How does a small protein grip a surface where greasy side chains lie among charged ones? It has to cover the nonpolar groups without stranding the polar ones, which give up water when the surfaces meet. Here the surface is a mostly helical patch on a Holliday junction resolvase from Methanobacterium, and the binder is an 80-residue minibinder.

Target sequence: MRKKIFENSGSADKIHDELIRSVVTQLEGKGFMVRANHIHHPNGTPRTVKGYTPDIHAFKNLKEIIIEVETCKTIHSDNLLKWRRFSFNNGRRFWLVVPPCCKESAEMKKEVFNLPMEVYCSNLNGKLDKVNV

Starting binder sequence: MSEAERLFEEAARDFEAILPDQEELRRAARRFWRRLAASGDMRNPERVYRKMQRMAELLPDEDQRRQFRALLRERFRRYQ

In silico complex, binder last:
């Protein structure tokens, strides 16, 4: 069995981009029109929202979702201002998507920061699902 | 001060000593502790223990998480 590439030093950016691609593919399969950062998506990058560019912007039937993807390492970066600005924006829902292995970190950050963001899990191969409250 | 409140304050100090140097996270953690202290959970040491165990998930390093959880188990030993 060959060693997993995703466990290498410095692999967080690769995992981040691959998770974005997985989420994008799943949303497109559900009929969303998507713009995405970091992965050179054909529809281009999302517009900035309150000074930050979300990783994904999804649109379907007048519903807009802005999405940030965090790895289990980047969830611990200084994200509060960005997530707050995405959370408090009328007419658009904000999702934080993380791998299942750090869903508890994401839920604690939501609770401790007191943010109305919706937490979702996804792995690299699919299974984008809302974390139950 | 009740025993649950004392144990909570000691655990909060342990957590802050381990917490990364991120000022916004520190402020948010202190606000969360104030909310917890004002809740009815402070009358129940087992509920305090479970909530503090979840706080470990805010620590980025697995060794830090294990360290904090070990300190919690020691402080709350009689309630386990």
């Amino acid at each position: 069995m060959r060693k997993k590439i995703f466990e290498n030093s410095g692999s967080a950016d690769k995992i981040h981009d691959e998770l974005i691609r997985s989420v994008v593919t799943q949303l497109e399969g559900k009929g969303f029109m998507v713009r995405a950062n970091h992965i050179h998506h054909p529809n281009g990058t999302p517009r900035t929202v309150k000074g930050y560019t979300p990783d994904i912007h999804a649109f379907k039937n007048l519903k807009e979702i802005i999405i940030e993807v965090e790895t289990c390492k980047t969830i611990h970066s200084d994200n509060l201002l960005k997530w707050r600005r995405f959370s408090f924006n009328n007419g658009r829902r904000f999702w934080l998507v993380v791998p299942p292995c750090c869903k508890e970190s994401a839920e604690m950050k939501k609770e401790v920061f007191n943010l109305p963001m919706e937490v979702y899990c996804s792995n690299l191969n699919g299974k984008l699902d809302k974390v139950n409250v | 001060m009740s025993e649950a409140e004392r144990l909570f304050e000691e655990a909060a100090r342990d957590f802050e000593a381990i917490l990364p140097d991120q000022e916004e996270l520190r402020r948010a953690a202190r606000r969360f502790w104030r909310r917890l202290a004002a809740s009815g959970d402070m009358r129940n040491p087992e509920r305090v223990y479970r909530k503090m165990q979840r706080m470990a998930e805010l620590l980025p390093d697995e060794d830090q998480r294990r360290q904090f959880r070990a300190l919690l188990r020691e402080r709350f030993r009689r309630y386990q």

Every structure and outcome here is computed; none is measured. Each variant is built on the current lead, initially the starting design, and compared with it. Mutations are always in the binder.

## Variant 1

Q: R31, in helix 2, sits near the target's R84. True or false: R to N at position 31 costs predicted binding.

A: False; predicted binding improves. N31 makes no steady contact, while binder Q22 now packs against target D78. Removing repulsion between positive charges probably explains the gain. This becomes the current lead.

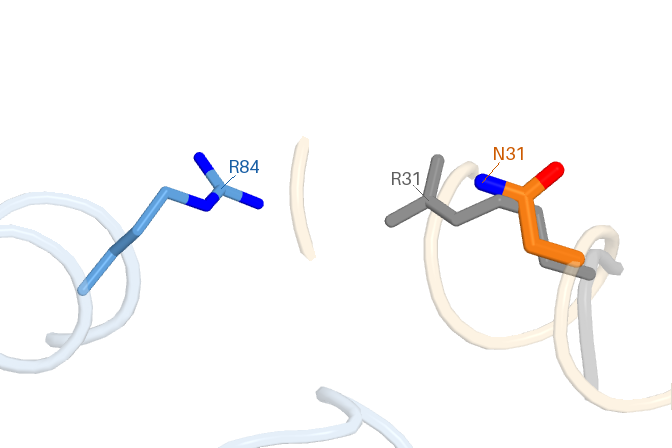
R to N at position 31 near target R84, with the old side chain gray, the new one orange and target residues blue. The close-ups each come from a single predicted structure, whose polar contacts are dashed; only those that persist from model to model count as bonds in the text.

## Variant 2

Q: A29, in helix 2, grazes target V112. Assume A to K at position 29. Is binding predicted to drop?

A: Yes, it is predicted to drop. K29 also only grazes V112. Binder R54 gains a salt bridge to target E104, but binder Q22 loses target H76 and D78, and binder A28 loses V112. The harm seems indirect.

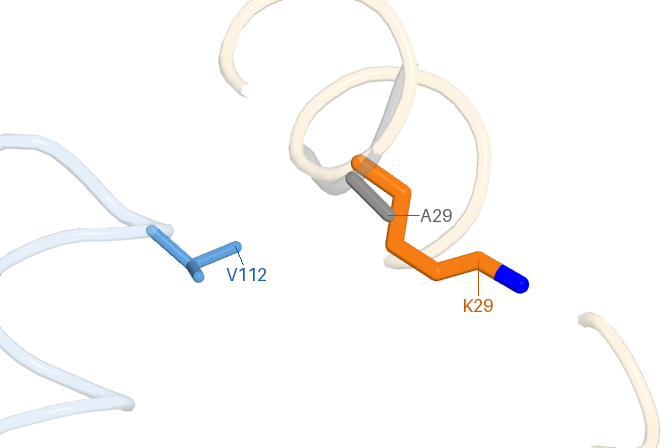
A to K at position 29, with target V112.

## Variant 3

Q: Q22, in a loop, hydrogen-bonds to the backbone of target H76 and packs against D78. Can I order Q to D at position 22 without worrying about binding?

A: No, predicted binding drops sharply. The binder shifts, and D22 meets target L81 and forms a salt bridge with R84. Aspartate cannot donate a hydrogen bond as glutamine can, and the new ion pair apparently does not compensate.

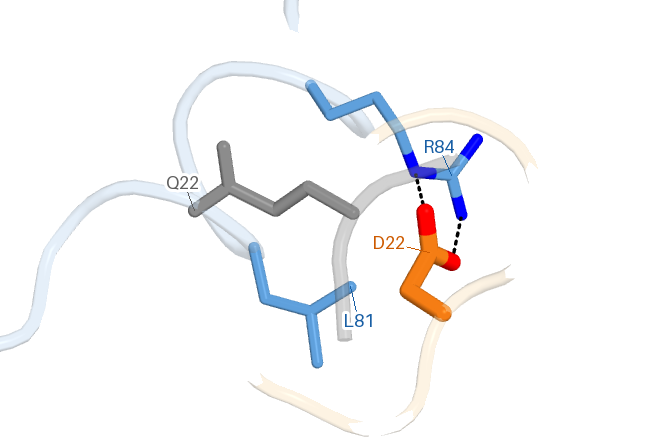
Q to D at position 22, with target L81 and R84 and the old binder laid onto the new pose.

## Variant 4

Q: In helix 3, M55 packs against target M108 and V112. E57 rests on target E104 and makes a backbone hydrogen bond to S105. Determine whether predicted binding rises after M to Y at position 55 with E to D at position 57.

A: No, it falls steeply. Y55 keeps its partners, but D57 only brushes target H76, M108 and K109. The pose shifts, and binder Q22 loses its hydrogen bond. Either the bulky ring or the shortened acid could be responsible.

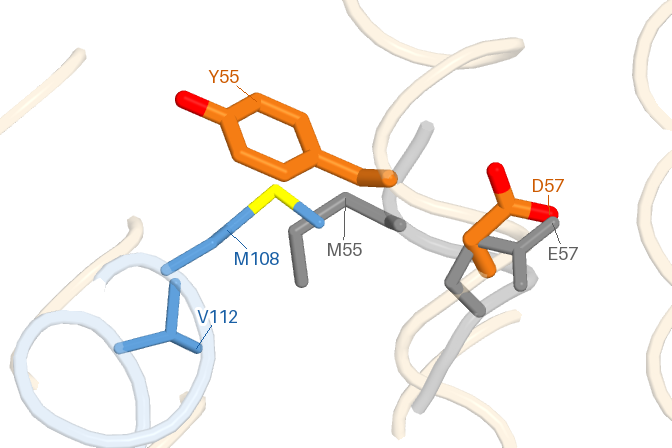
M to Y at position 55 and E to D at position 57, with target M108 and V112 and the old binder laid onto the new pose.

## Variant 5

Q: M55 lies against target M108 and V112. Would you expect M to R at position 55 to loosen the binder's hold?

A: Yes, the predicted hold loosens greatly, and no reliable pose emerges. Burying a charge against these nonpolar side chains is probably too costly.

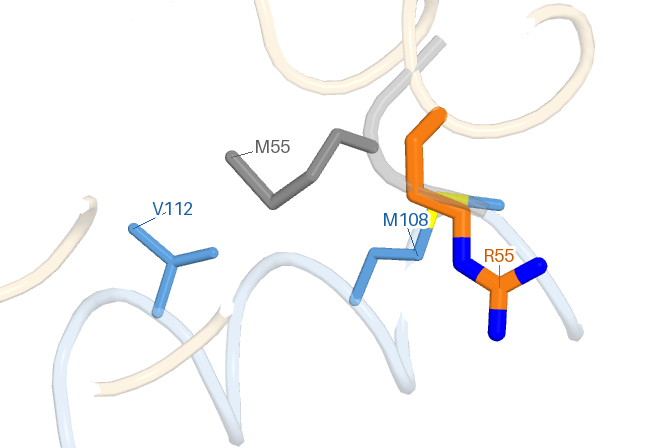
M to R at position 55, with target M108 and V112.

## Variant 6

Q: E57 touches target E104 and bonds through its backbone to S105. Would the variant with E to R at position 57 bind less well than the current lead?

A: No, it is predicted to bind about as well. R57 keeps those contacts and adds a salt bridge to E104, while binder E24 loses target L80. An exposed ion pair may be worth little in competition with water. The current lead stays.

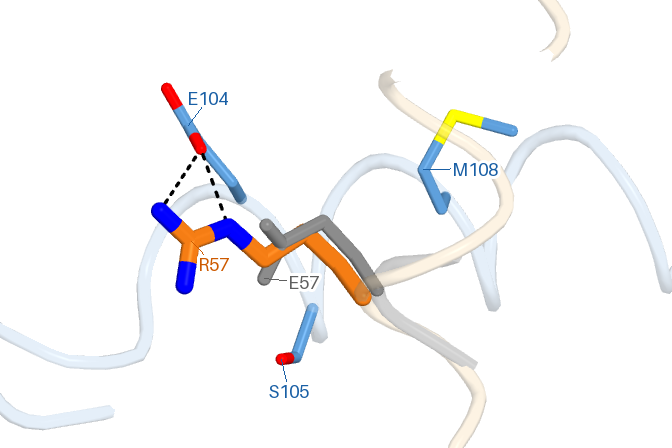
E to R at position 57, with target E104, S105 and M108.

## Variant 7

Q: Q22 contacts target H76 and D78. True or false: Q to R at position 22 costs predicted binding.

A: True, predicted binding weakens. R22 merely skims target H76, S77 and D78, with no salt bridge to the nearby acid. The missing hydrogen bond to H76 is the likely cost.

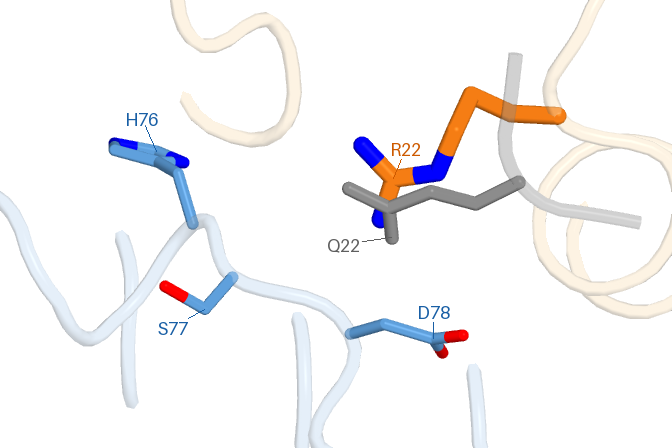
Q to R at position 22, with target H76, S77 and D78.

## Variant 8

Q: R35, in helix 2, hydrogen-bonds to the backbone of target E111 and V112 and packs against N114. Assume R to F at position 35. Is binding predicted to drop?

A: Yes, drastically, and the complex cannot be modelled with confidence. Backbone carbonyls at the end of a helix welcome hydrogen-bond donors, and a phenyl ring has none, which may explain the loss.

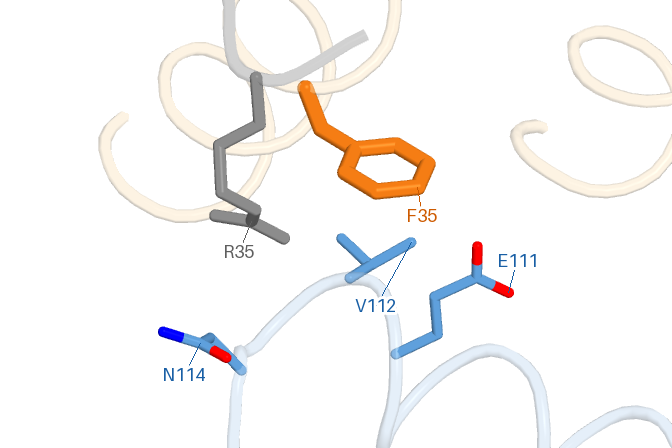
R to F at position 35, with target E111, V112 and N114.

## Variant 9

Q: A28, in helix 2, nestles against target V112 and F113. Can I order A to I at position 28 without worrying about binding?

A: No, binding is expected to fall a long way, with no dependable pose. Isoleucine suits greasy neighbors chemically, but there is probably room for little more than a methyl group.

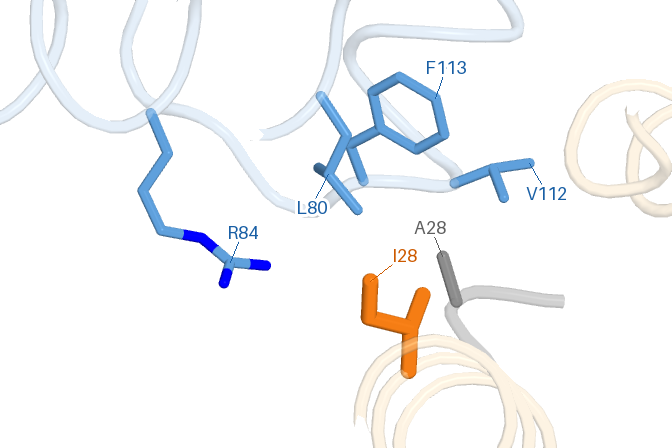
A to I at position 28, with target L80, R84, V112 and F113.

## Variant 10

Q: Q22 bonds to target H76 and leans on D78. Determine whether predicted binding rises after Q to I at position 22.

A: No, it falls sharply. I22 finds no steady partner, although binder E24 gains a salt bridge to target R84. A branched hydrocarbon cannot replace the hydrogen bond and likely suits this polar spot poorly.

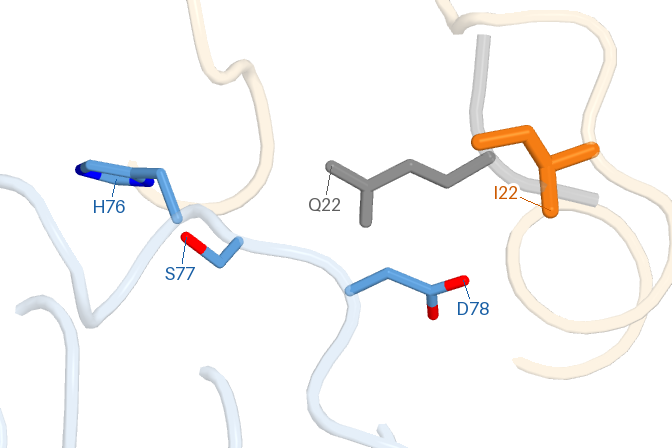
Q to I at position 22, with target H76, S77 and D78.

## Variant 11

Q: Q22 reaches target H76 and D78, while D63, in helix 4, has no steady target contact. Would you expect Q to N at position 22 with D to E at position 63 to loosen the hold?

A: Yes, the modelled hold loosens. Neither new residue engages the target, binder A28 loses target V112, and binder F32 loses target M108. Asparagine may be too short to deliver its amide, but the two mutations cannot be judged separately.

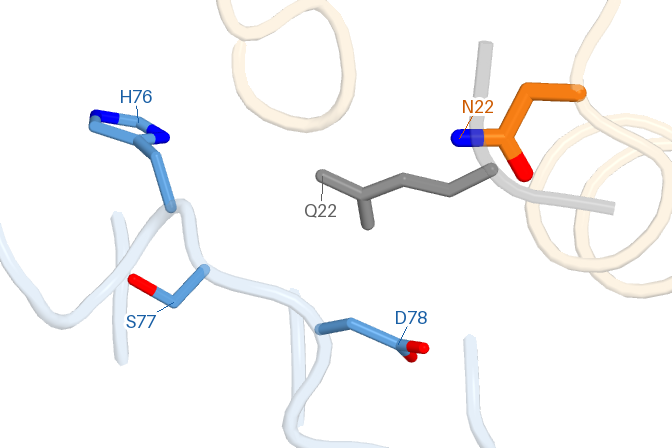
Q to N at position 22, with target H76, S77 and D78.

## Variant 12

Q: L58, in helix 3, packs among target M108, K109 and V112. Would the variant with L to F at position 58 bind less well than the current lead?

A: Yes, far less well in the prediction, which yields no trustworthy pose. Both residues are nonpolar, so the size and shape of the ring are the probable trouble.

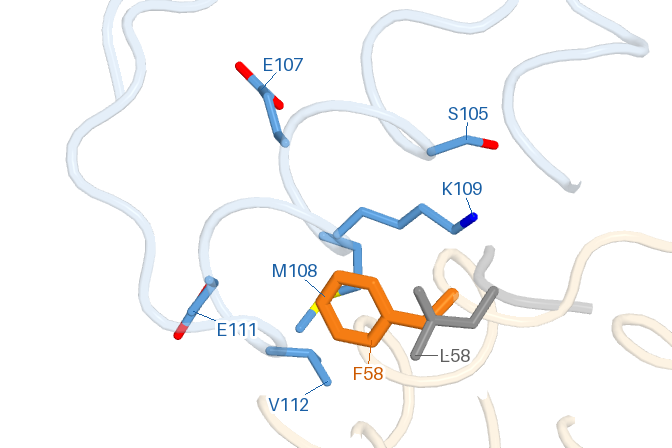
L to F at position 58, laid onto the earlier design's pose, with target S105, E107, M108, K109, E111 and V112.

## Variant 13

Q: R65, in helix 4, just brushes target H76. True or false: R to H at position 65 costs predicted binding.

A: True, predicted binding declines. H65 has no lasting contact with the target. So faint an original contact does not readily explain the result.

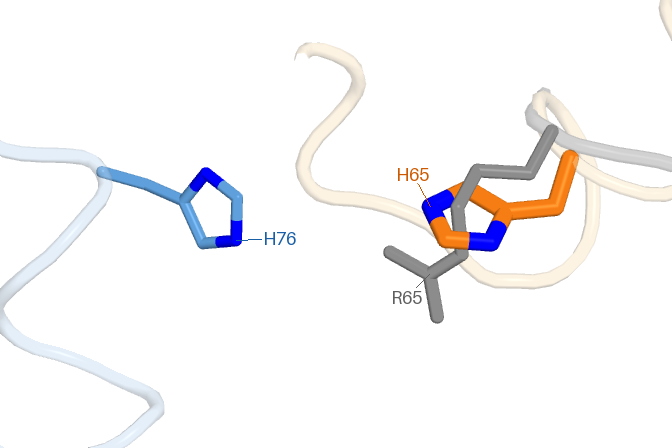
R to H at position 65, with target H76.

## Variant 14

Q: L58 fits among target M108, K109 and V112. Assume Q replaces it, that is, L to Q at position 58. Is binding predicted to drop?

A: Yes, steeply, and the binder's placement becomes uncertain. Glutamine is near leucine in size but polar. Together with the phenylalanine result, this suggests that the pocket needs both a nonpolar side chain and a close fit.

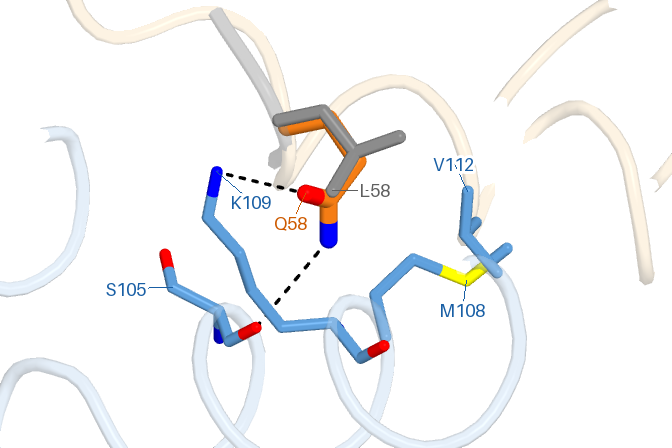
L to Q at position 58, with target S105, M108, K109 and V112.

## Variant 15

Q: R35 bonds to the backbone of target E111 and V112 and touches N114. Can I order R to W at position 35 without worrying about binding?

A: No, predicted binding drops heavily, leaving no convincing pose. Tryptophan has a donor, but on a rigid ring. Like phenylalanine, it probably cannot match arginine's flexible reach and positive charge.

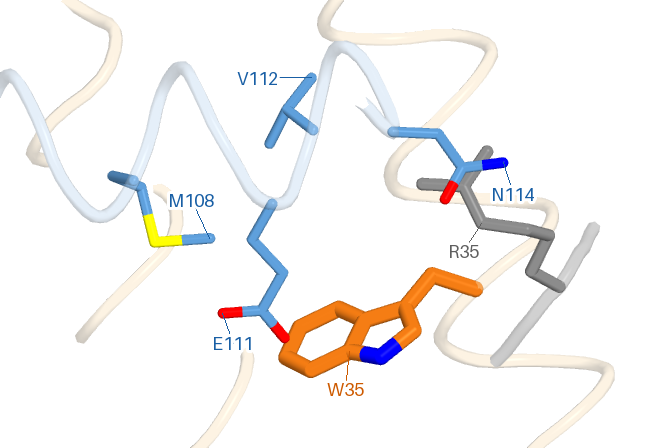
R to W at position 35, laid onto the earlier design's pose, with target M108, E111, V112 and N114.

## Variant 16

Q: Q22 meets the backbone of target H76 and packs against D78. Determine whether predicted binding rises after Q to S at position 22.

A: No, it falls. S22 makes no steady contact. Binder E24 pairs with target R84, while binder E57 trades target E104 and S105 for M108, and binder L58 trades M108 for F113. Serine is polar but presumably too short to anchor the loop.

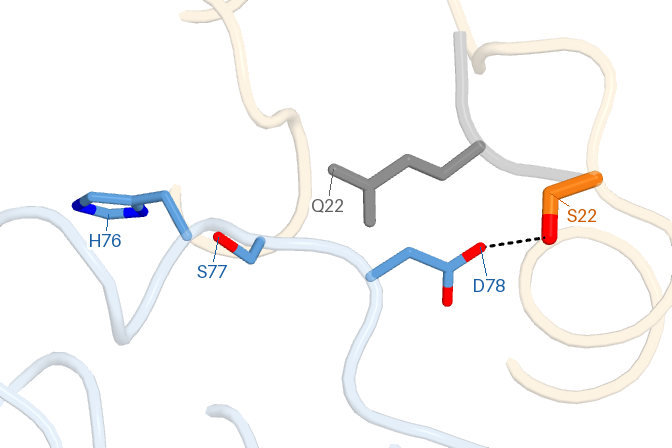
Q to S at position 22, with target H76, S77 and D78.

## Variant 17

Q: E57 lies against target E104, with a backbone hydrogen bond to S105. Would you expect E to M at position 57 to loosen the hold?

A: No, the predicted hold tightens. M57 keeps the same contacts without placing an acid beside an acid. Since arginine brings no gain, a long, uncharged side chain may suit this spot better than either charge. This becomes the current lead, retaining N31.

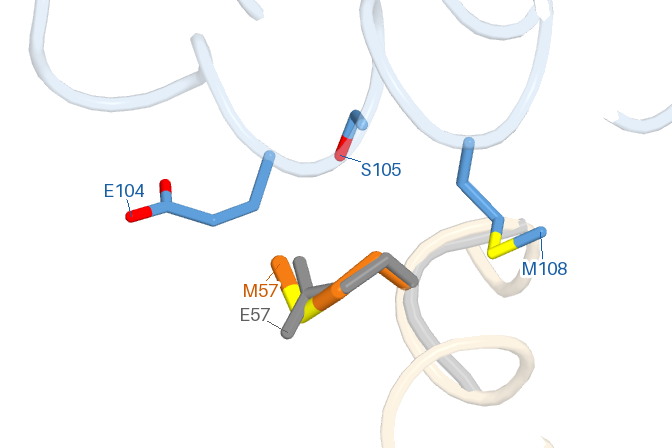
E to M at position 57, with target E104, S105 and M108.

## Variant 18

Q: In helix 2, F32 packs against target M108, E111 and V112, while W33 has no steady target contact. Would the variant with F to Y at position 32 and W to M at position 33 bind less well than the current lead?

A: No, it is predicted to bind better. Y32 preserves the packing and adds a hydrogen bond to target E111. M33 stays clear of the target, and binder R35 loses target N114. The new hydroxyl plausibly helps, but neither mutation is tested alone. Both are carried forward.

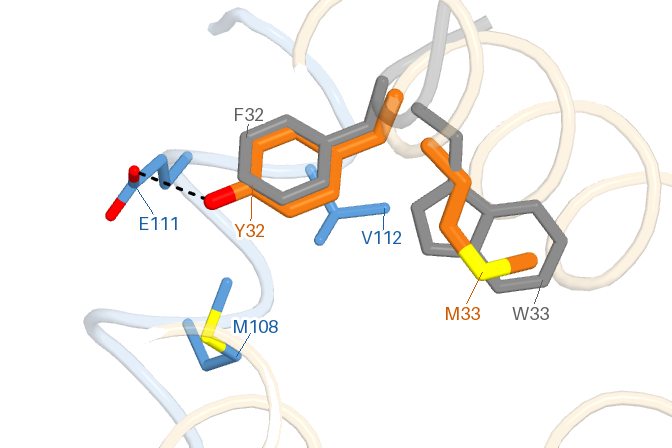
F to Y at position 32 and W to M at position 33, with target M108, E111 and V112.

## The final design

The best design overall combines R to N at position 31, F to Y at position 32, W to M at position 33 and E to M at position 57. It is predicted to bind far better than the starting design, with a confidently modelled interface.

Final binder sequence: MSEAERLFEEAARDFEAILPDQEELRRAARNYMRRLAASGDMRNPERVYRKMQRMAMLLPDEDQRRQFRALLRERFRRYQ

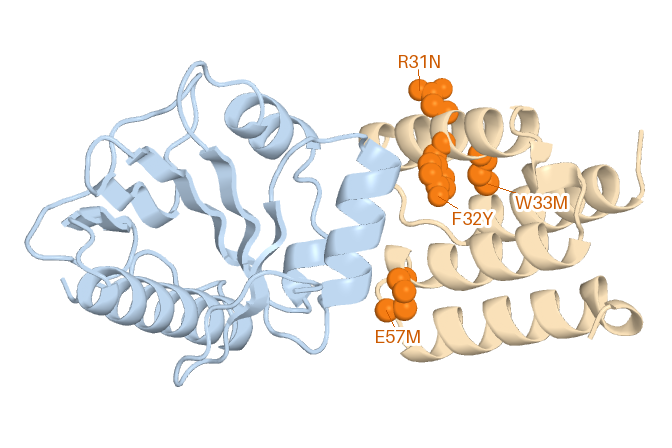
The whole final complex, with the target pale blue, the binder pale orange and side chains that differ from the start as orange spheres.

## What this target wants

The predictions favor a closely fitted nonpolar core over target M108, V112 and F113. The binder supplies it with a small A28, leucines at 25 and 58, methionine at 55 and an aromatic ring at 32, where tyrosine can also bond to target E111.

Around that core, they favor glutamine at binder position 22, reaching the backbone of target H76, a neutral residue at 31 near target R84, and methionine at 57 beside target E104. Binder R54 pairs with target E111, though it is never varied. Arginine is preferred to aromatic rings at 35, even though its backbone hydrogen bonds are not evident in the final model.

The predictions argue against extra bulk at 28 or 58, a polar group at 58, and arginine at 55. They also favor leaving the peripheral A29 and R65 alone. A new salt bridge is not enough reason to adopt a mutation, since none of the variants that gain one here improves predicted binding.